User: A tryptophan with a pair of aspartates close by marks one part of this site. The target is a RICIN domain-containing protein from Streptomycetaceae, possibly a single domain of it, and the design is an 85-residue minibinder.

Target: MNTSAWYKLVNSNSGKCVDASGAGTANGTALLQWSCGGQSNQQWQFGATDSGYYMITNRNSAANRQVIDDPAASGADGTALDTWTQDGGANQQWLPVGQSDGSYHFVSRASGKCLDITGAATADGTLVEQWTCNGGSNQSFQLASS

Starting binder: RSALEIFKNMTREQKAEFYAEMVEVISKNAGEEDIYEFANLATKAMGRGADSEEPIRKFLDYLERLAEKNPEVGEAFERLMKKFQ

Predicted complex (target, then binder):
């Protein structure tokens, strides 16, 4: 992946984009899926840390250095993810795992669990959560150049 | 049994099912502002606020109010509360 690019993260199950809810820039803004558009709250940049892990920065809130954040380092399935100002914690670091069709699943450094669209739902407003990695299409994402 | 007690006693799989079914009905029958508010309150109830009753109460209070003004949302909410009680 190109660390200078801004990507849409397009869910393989729904065809929808990972979205910072309502273009919010505050810490704790909900992470959800939403019909893909051109808006910057659906655009993400990968910043390498180490060992293949990345922080995933939201374009709309990049001035606050807001990244995809796992608020429960304990790793509970079903924990809703949010955006939060980067702090270097493992709970803000994700391993992109490439798949044979060019998609990725993303594994949390803190928990070993995957970015997951709750319940494999396809509606706008479905939360992004962490869940045990299971190979499901709701845990699979295409990177689309913005 | 209150909606709060039912929700707190759901397994993580049941909460995921509850959320998935409710967001589907809400997205078809409510406006974007309601979808955003539902998602924002759910994020607090199932994320940073999951260890506290107040975020869960706020989430369920909102959902009950939405159910009152939207028959389809109300039907889904009642069905799921009965299913998981």
């Amino acid at each position: 992946m190109n660390t200078s690019a801004w990507y849409k993260l397009v869910n393989s199950n729904s065809g929808k984009c990972v979205d910072a809810s309502g273009a919010g820039t505050a810490n704790g803004t909900a992470l959800l899926q939403w019909s893909c558009g051109g808006q910057s709250n659906q655009q993400w940049q990968f910043g390498a840390t180490d060992s293949g892990y990345y922080m995933i920065t939201n374009r709309n809130s990049a001035a606050n250095r807001q990244v995809i954040d796992d608020p429960a380092a304990s790793g509970a399935d079903g924990t809703a993810l949010d955006t939060w100002t980067q702090d270097g914690g493992a709970n803000q670091q994700w391993l992109p795992v490439g798949q044979s069709d060019g998609s990725y699943h993303f594994v949390s450094r803190a928990s070993g669990k995957c970015l997951d669209i709750t319940g494999a739902a396809t509606a706008d407003g479905t939360l992004v959560e962490q869940w045990t990695c299971n190979g499901g299409s709701n845990q699979s994402f295409q990177l689309a150049s913005s | 049994r209150s909606a709060l007690e039912i929700f707190k006693n759901m397994t993580r799989e049941q909460k995921a099912e509850f959320y998935a079914e409710m967001v589907e009905v809400i997205s078809k029958n409510a406006g974007e502002e309601d979808i955003y508010e539902f998602a924002n309150l759910a994020t607090k109830a199932m994320g940073r606020g999951a260890d506290s009753e107040e975020p869960i109460r706020k989430f369920l209070d909102y959902l009950e109010r939405l159910a009152e003004k939207n028959p389809e949302v109300g039907e889904a909410f009642e069905r799921l509360m009965k299913k998981f009680q």

How do they fit together?

Model: The structures are computed, and every effect on binding is a model's judgment of a predicted interface, with nothing measured. That tryptophan is the target's Trp84, which faces the binder's third helix along with Asp69, Asp82 and Trp34. The binder's second helix runs past the target's Trp131 and the loop from Gly119 to Leu127. Each trial edits the current lead, initially the starting binder.

User: What does A39D, in the third helix, do?

Model: Computed binding goes down sharply. The binder's Ala39 only grazes the target's Ala30, Leu32, Gly125 and Leu127, and with aspartate the model cannot place the binder reliably. A charged group probably fits poorly in such nonpolar surroundings, where it would shed water without finding a partner.

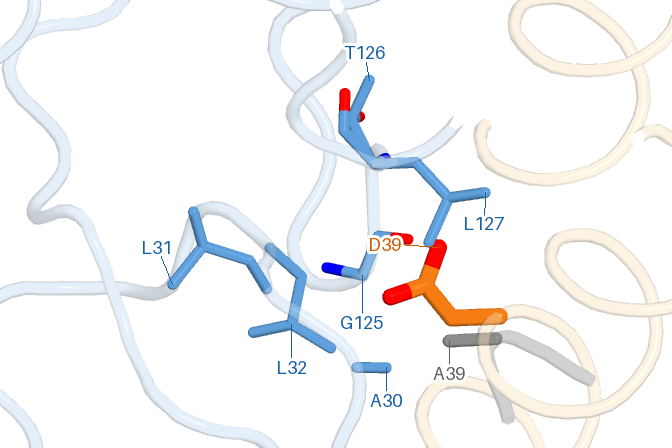
A39D laid onto the earlier pose, with the old side chain gray, the new one orange, and target residues including Ala30, Leu32 and Leu127 blue. The close-ups each come from a single predicted structure, whose polar contacts are dashed; some don't hold up in repeat predictions, and the text doesn't count them.

User: And I35V, on the same helix?

Model: The modelled interaction gets much weaker. Valine still rests on the target's Trp34, as isoleucine does, but other contacts shift. The binder's Ala16 leaves target Trp131, its Val23 leaves Ala123, and its Asn40 trades a hydrogen bond to Ser21 for one to the Ala30 backbone. Isoleucine's extra carbon may help seat the whole binder.

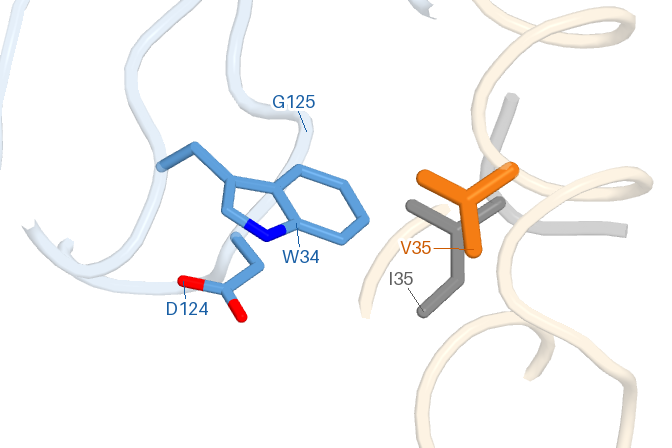
I35V beside the target's Trp34, Asp124 and Gly125.

User: What about K44M, further along that helix?

Model: Predicted binding is improved, and this becomes the current lead. Neither lysine nor methionine keeps a steady contact with the target, although the neighboring binder residue, Thr43, now also leans on target Ala80. The effect seems indirect, perhaps a settling of the helix.

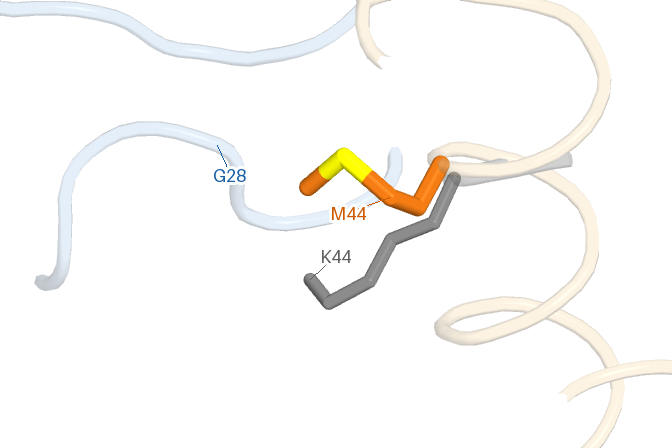
K44M near the target's Gly28.

User: How does R48P fare?

Model: Predicted affinity falls steeply. The binder's Arg48 forms salt bridges with the target's Asp69 and Asp82 while lying against Pro71 and Trp84. Proline touches Pro71, Ala72, Ser74 and Thr79 instead, and the backbone hydrogen bond between binder Met46 and target Ala80 disappears. Lost charge pairing and a distorted helix could both contribute.

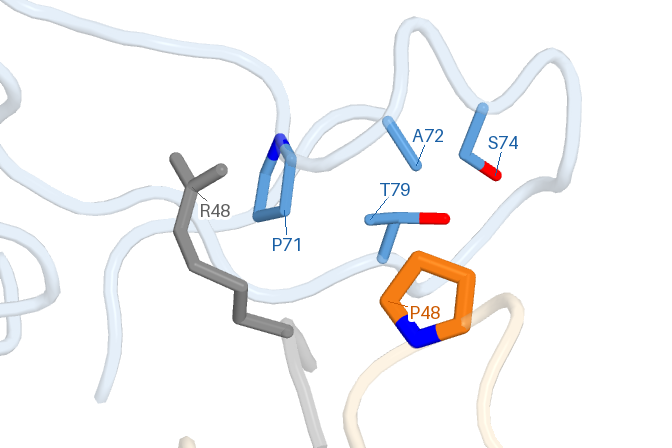
R48P with the target's Pro71, Ala72, Ser74 and Thr79, the old binder laid onto the new pose.

User: What happens with R1M, at the binder's N-terminus?

Model: Predicted binding is essentially unchanged. Neither side chain engages the target consistently from this loop, so the current lead keeps Arg1.

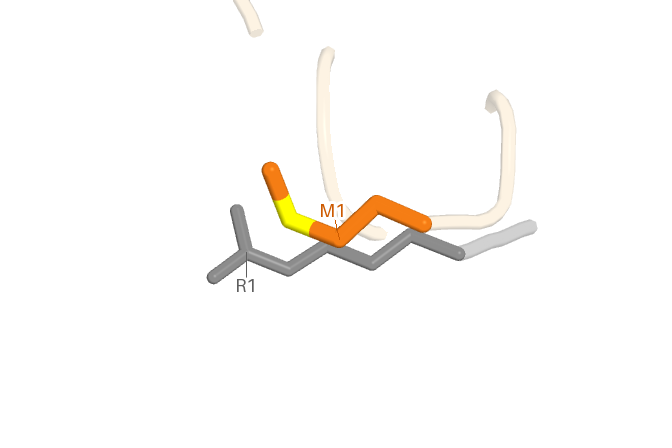
R1M, with no target residue near enough to draw.

User: And E13N, in the second helix?

Model: The design is far less likely to bind, by the model. The binder's Glu13 lies against target Trp131, and so does asparagine, so the contacts don't explain the drop. Glutamate's greater length, its charge or its better fit to a helix might matter.

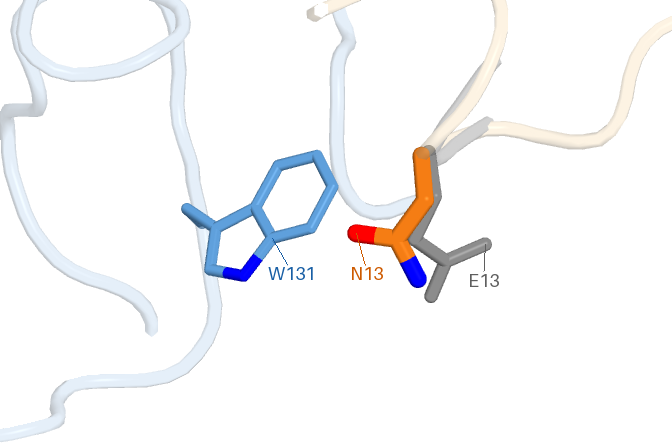
E13N beside the target's Trp131.

User: What does A16V do, one turn along?

Model: Computed binding goes down. The binder's Ala16 sits on target Trp131. Valine keeps that contact and reaches Thr118, but the binder's Arg12 loses touch with Trp131. The branched side chain may crowd a spot where the helix needs to lie close.

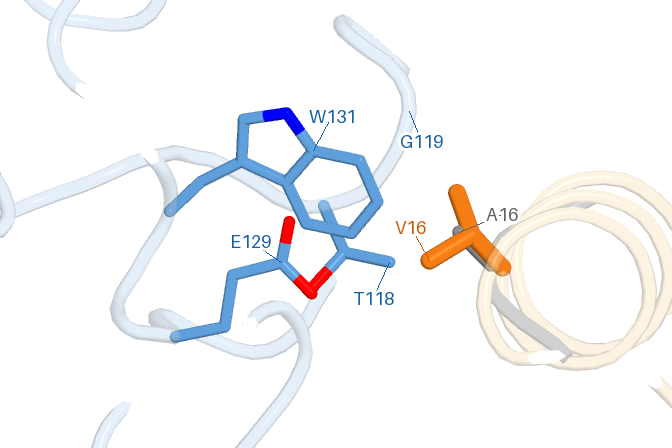
A16V among the target's Thr118, Gly119, Glu129 and Trp131.

User: How about R48M?

Model: Predicted binding is greatly reduced. No dependable docking arrangement emerges, leaving no new contacts to read. Methionine is long and flexible like arginine, but cannot pair with the target's Asp69 and Asp82, which suggests that reach alone is not enough here.

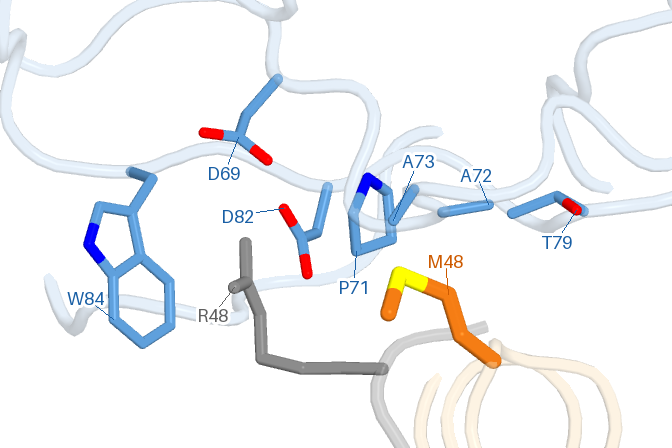
R48M laid onto the earlier pose, near target residues including Asp69, Pro71, Asp82 and Trp84.

User: What comes of Y62K, in the fourth helix?

Model: Predicted affinity rises, and the edit joins K44M in the current lead. Neither tyrosine nor lysine has a lasting target contact here. Elsewhere, the binder's Tyr36 settles against target Ser21, and its Asn40 moves its hydrogen bond from Ser21 to the Ala30 backbone. That same switch accompanies I35V, so it cannot by itself explain the gain. A change in how the binder's helices sit together is one possibility.

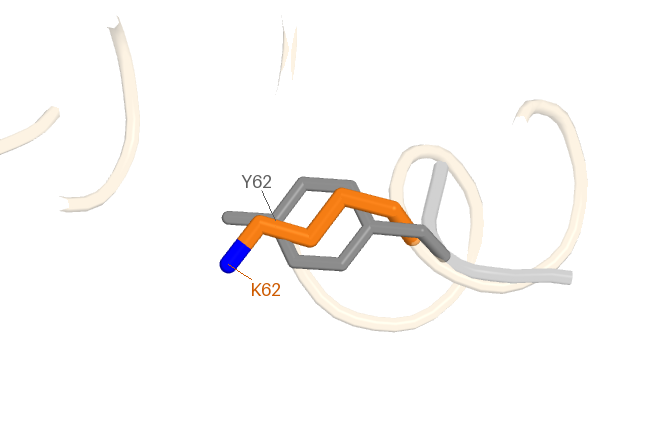
Y62K, with no target residue within drawing range.

User: And S27Y, in the second helix?

Model: The modelled interaction gets far weaker. The binder's Ser27 just brushes the target's Ala123 and Asp124. Tyrosine presses on both, while binder Tyr36 comes away from target Ser21. The ring may be too bulky beside this loop, nudging the binder out of position.

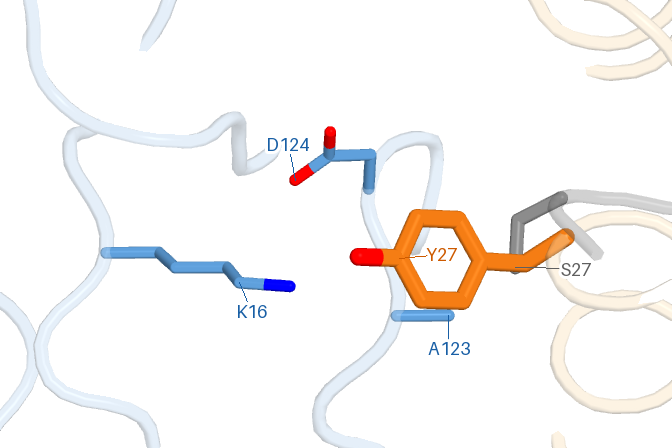
S27Y near the target's Lys16, Ala123 and Asp124.

User: What does T43G do, in the third helix?

Model: Computed binding stays about level. The binder's Thr43 nestles against target Ala30 and Ala80, whereas glycine makes only glancing contact with Ala80 and Leu127. The threonine side chain apparently contributes little, but removing it brings no gain, so it stays.

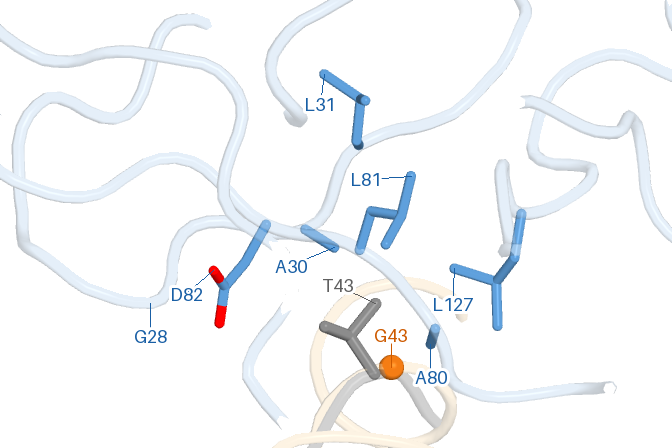
T43G amid target residues including Ala30, Ala80 and Leu127.

User: How does Y19P turn out?

Model: Computed binding goes down a long way. The binder's Tyr19 covers the target's Thr118, Thr126 and Leu127 and hydrogen bonds to the Gly125 backbone. Proline retains only Thr118, and binder Glu13 slips off target Trp131. A new salt bridge from binder Arg12 to target Asp77 and a hydrogen bond from binder Ser27 to the Asp124 backbone do not compensate. Proline removes the ring and probably disrupts the second helix, and this trial cannot separate those effects.

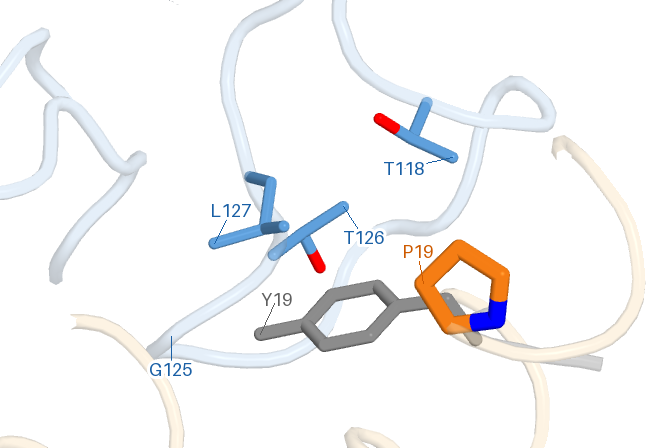
Y19P beside the target's Thr118, Gly125, Thr126 and Leu127.

User: What about R48Y?

Model: Predicted binding is reduced, though less severely than with proline or methionine. Tyrosine keeps arginine's contacts with the target's Pro71 and Trp84 and adds Gly28, but the salt bridges vanish and binder Tyr36 leaves target Ser21. A flat ring may partly stand in for arginine's flat tip against the tryptophan. All three replacements lack the positive charge, pointing to the aspartate pairing as important.

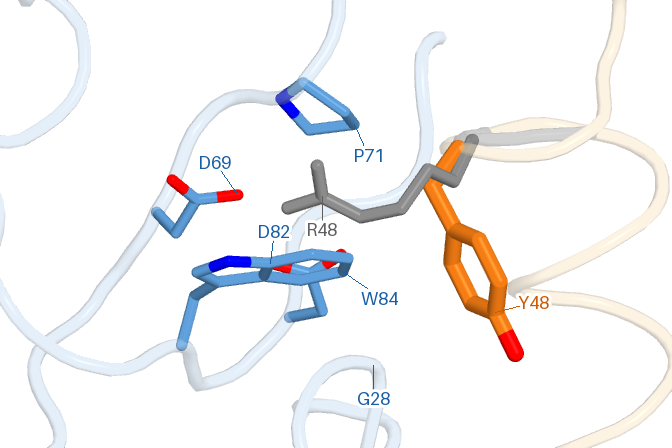
R48Y with the target's Gly28, Asp69, Pro71, Asp82 and Trp84.

User: And V25A, in the second helix?

Model: The design is about as likely to bind, by the model. Neither residue holds a contact with the target. The binder's Ser27 gains a hydrogen bond to the backbone of target Asp124 without evident benefit, and the edit is not kept.

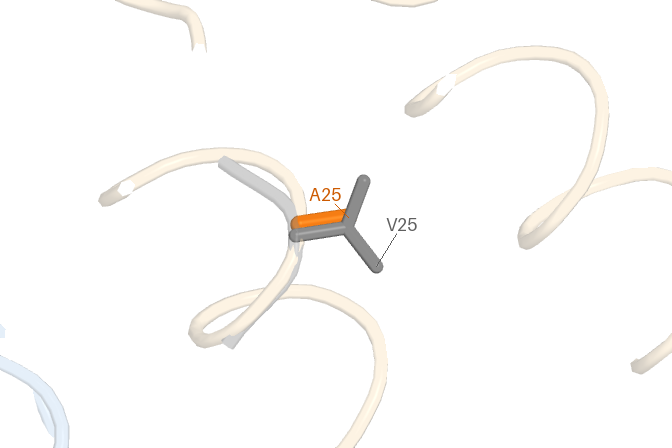
V25A, with no target residue close enough to show.

User: What is the effect of R12Y, on that same helix?

Model: Predicted affinity falls. The binder's Arg12 rests on the target's Ala76 and Asp77 and hydrogen bonds to the Asp77 backbone. Tyrosine touches both but loses the bond. Binder Tyr19 also leaves target Thr118, while binder Glu24 gains a hydrogen bond to the Thr122 backbone. Arginine's flexible, hydrogen-donating side chain likely suits this loop better than a rigid ring.

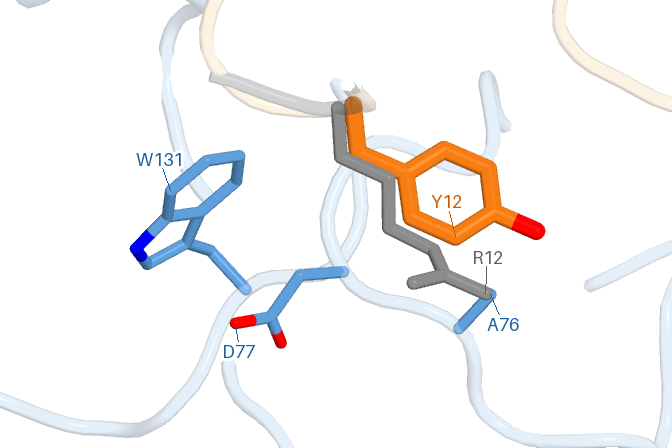
R12Y near the target's Ala76, Asp77 and Trp131.

User: How does N70S do, in a binder loop?

Model: The modelled interaction holds roughly steady. One small polar residue replaces another, and neither engages the target, so the current lead stands.

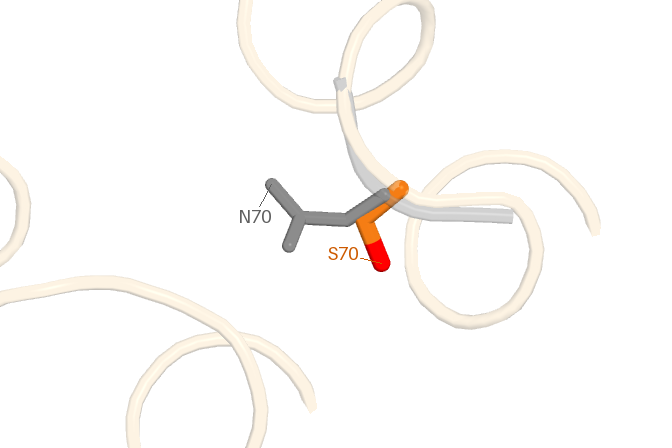
N70S, with no target residue nearby to draw.

User: And A76V, in the binder's fifth helix?

Model: Predicted affinity hardly moves. Alanine and valine alike make no regular contact with the target, and the added bulk seems tolerated. The current lead keeps alanine.

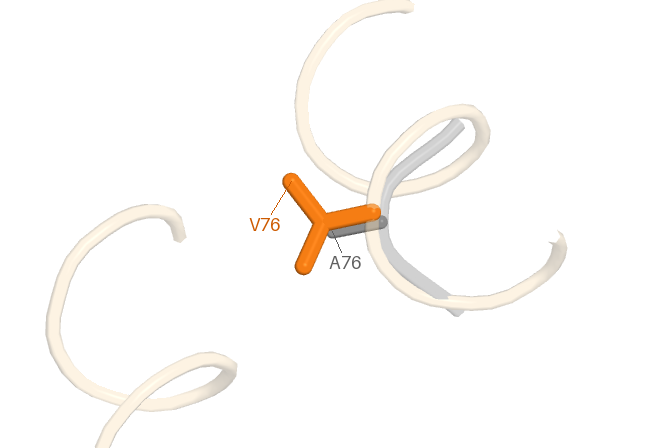
A76V in the binder, with no target residue close enough to appear.

User: What does T43A do?

Model: Predicted binding is about the same. Alanine keeps threonine's contact with target Ala30 and exchanges Ala80 for Leu127, while binder Asn40 regains its hydrogen bond to target Ser21. Together with the glycine result, this suggests that several small residues will serve here. Thr43 remains.

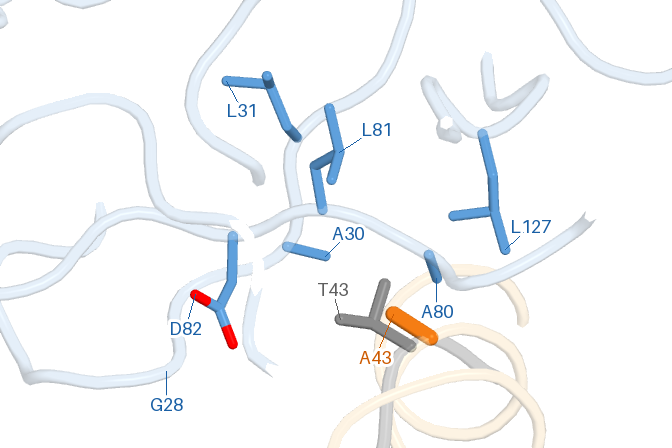
T43A surrounded by target residues including Ala30, Ala80 and Leu127.

User: Which design comes out best overall?

Model: It is K44M+Y62K, which is far more likely to bind than the starting design, by the model, and has a confidently predicted interface. Neither edited residue steadily touches the target, so both gains appear indirect.

Final binder: RSALEIFKNMTREQKAEFYAEMVEVISKNAGEEDIYEFANLATMAMGRGADSEEPIRKFLDKLERLAEKNPEVGEAFERLMKKFQ

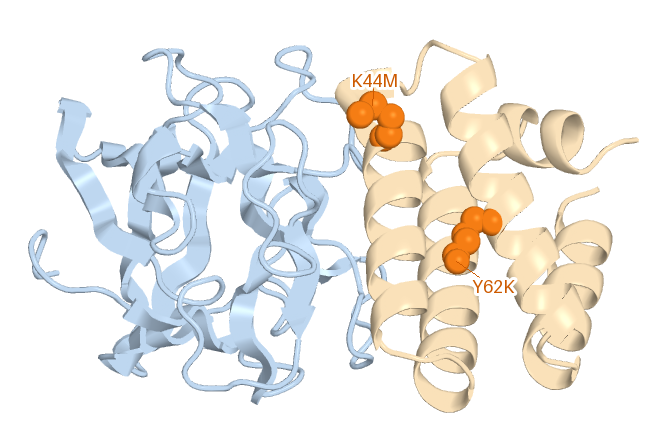
The final complex, with the target pale blue, the binder pale orange, and the side chains changed by K44M+Y62K as orange spheres.

User: So what does this target want from a binder?

Model: The predictions favor arginine at binder position 48, where it can pair with the target's Asp69 and Asp82 and lie against Trp84. They favor Tyr19 for covering the target's Thr118, Thr126 and Leu127 and bonding to the Gly125 backbone, and Arg12 for bonding to the Asp77 backbone. Against the target's other interface tryptophans, they prefer the longer side chains tried: Ile35 on Trp34 and Glu13 on Trp131.

The binder's Val23, Glu32, Tyr36, Asn40 and the Met46 backbone complete the modelled interface, though no trial edits them. Met44 and Lys62 are favored despite lacking steady target contacts, and position 43 accepts threonine, alanine or glycine.

Where the binder passes close to the target, the predictions favor staying small, with Ala16, Ser27 and Ala39. They weigh against extra bulk at 16 or 27, aspartate at 39, proline in the contacting helices, and giving up the positive charge at 48.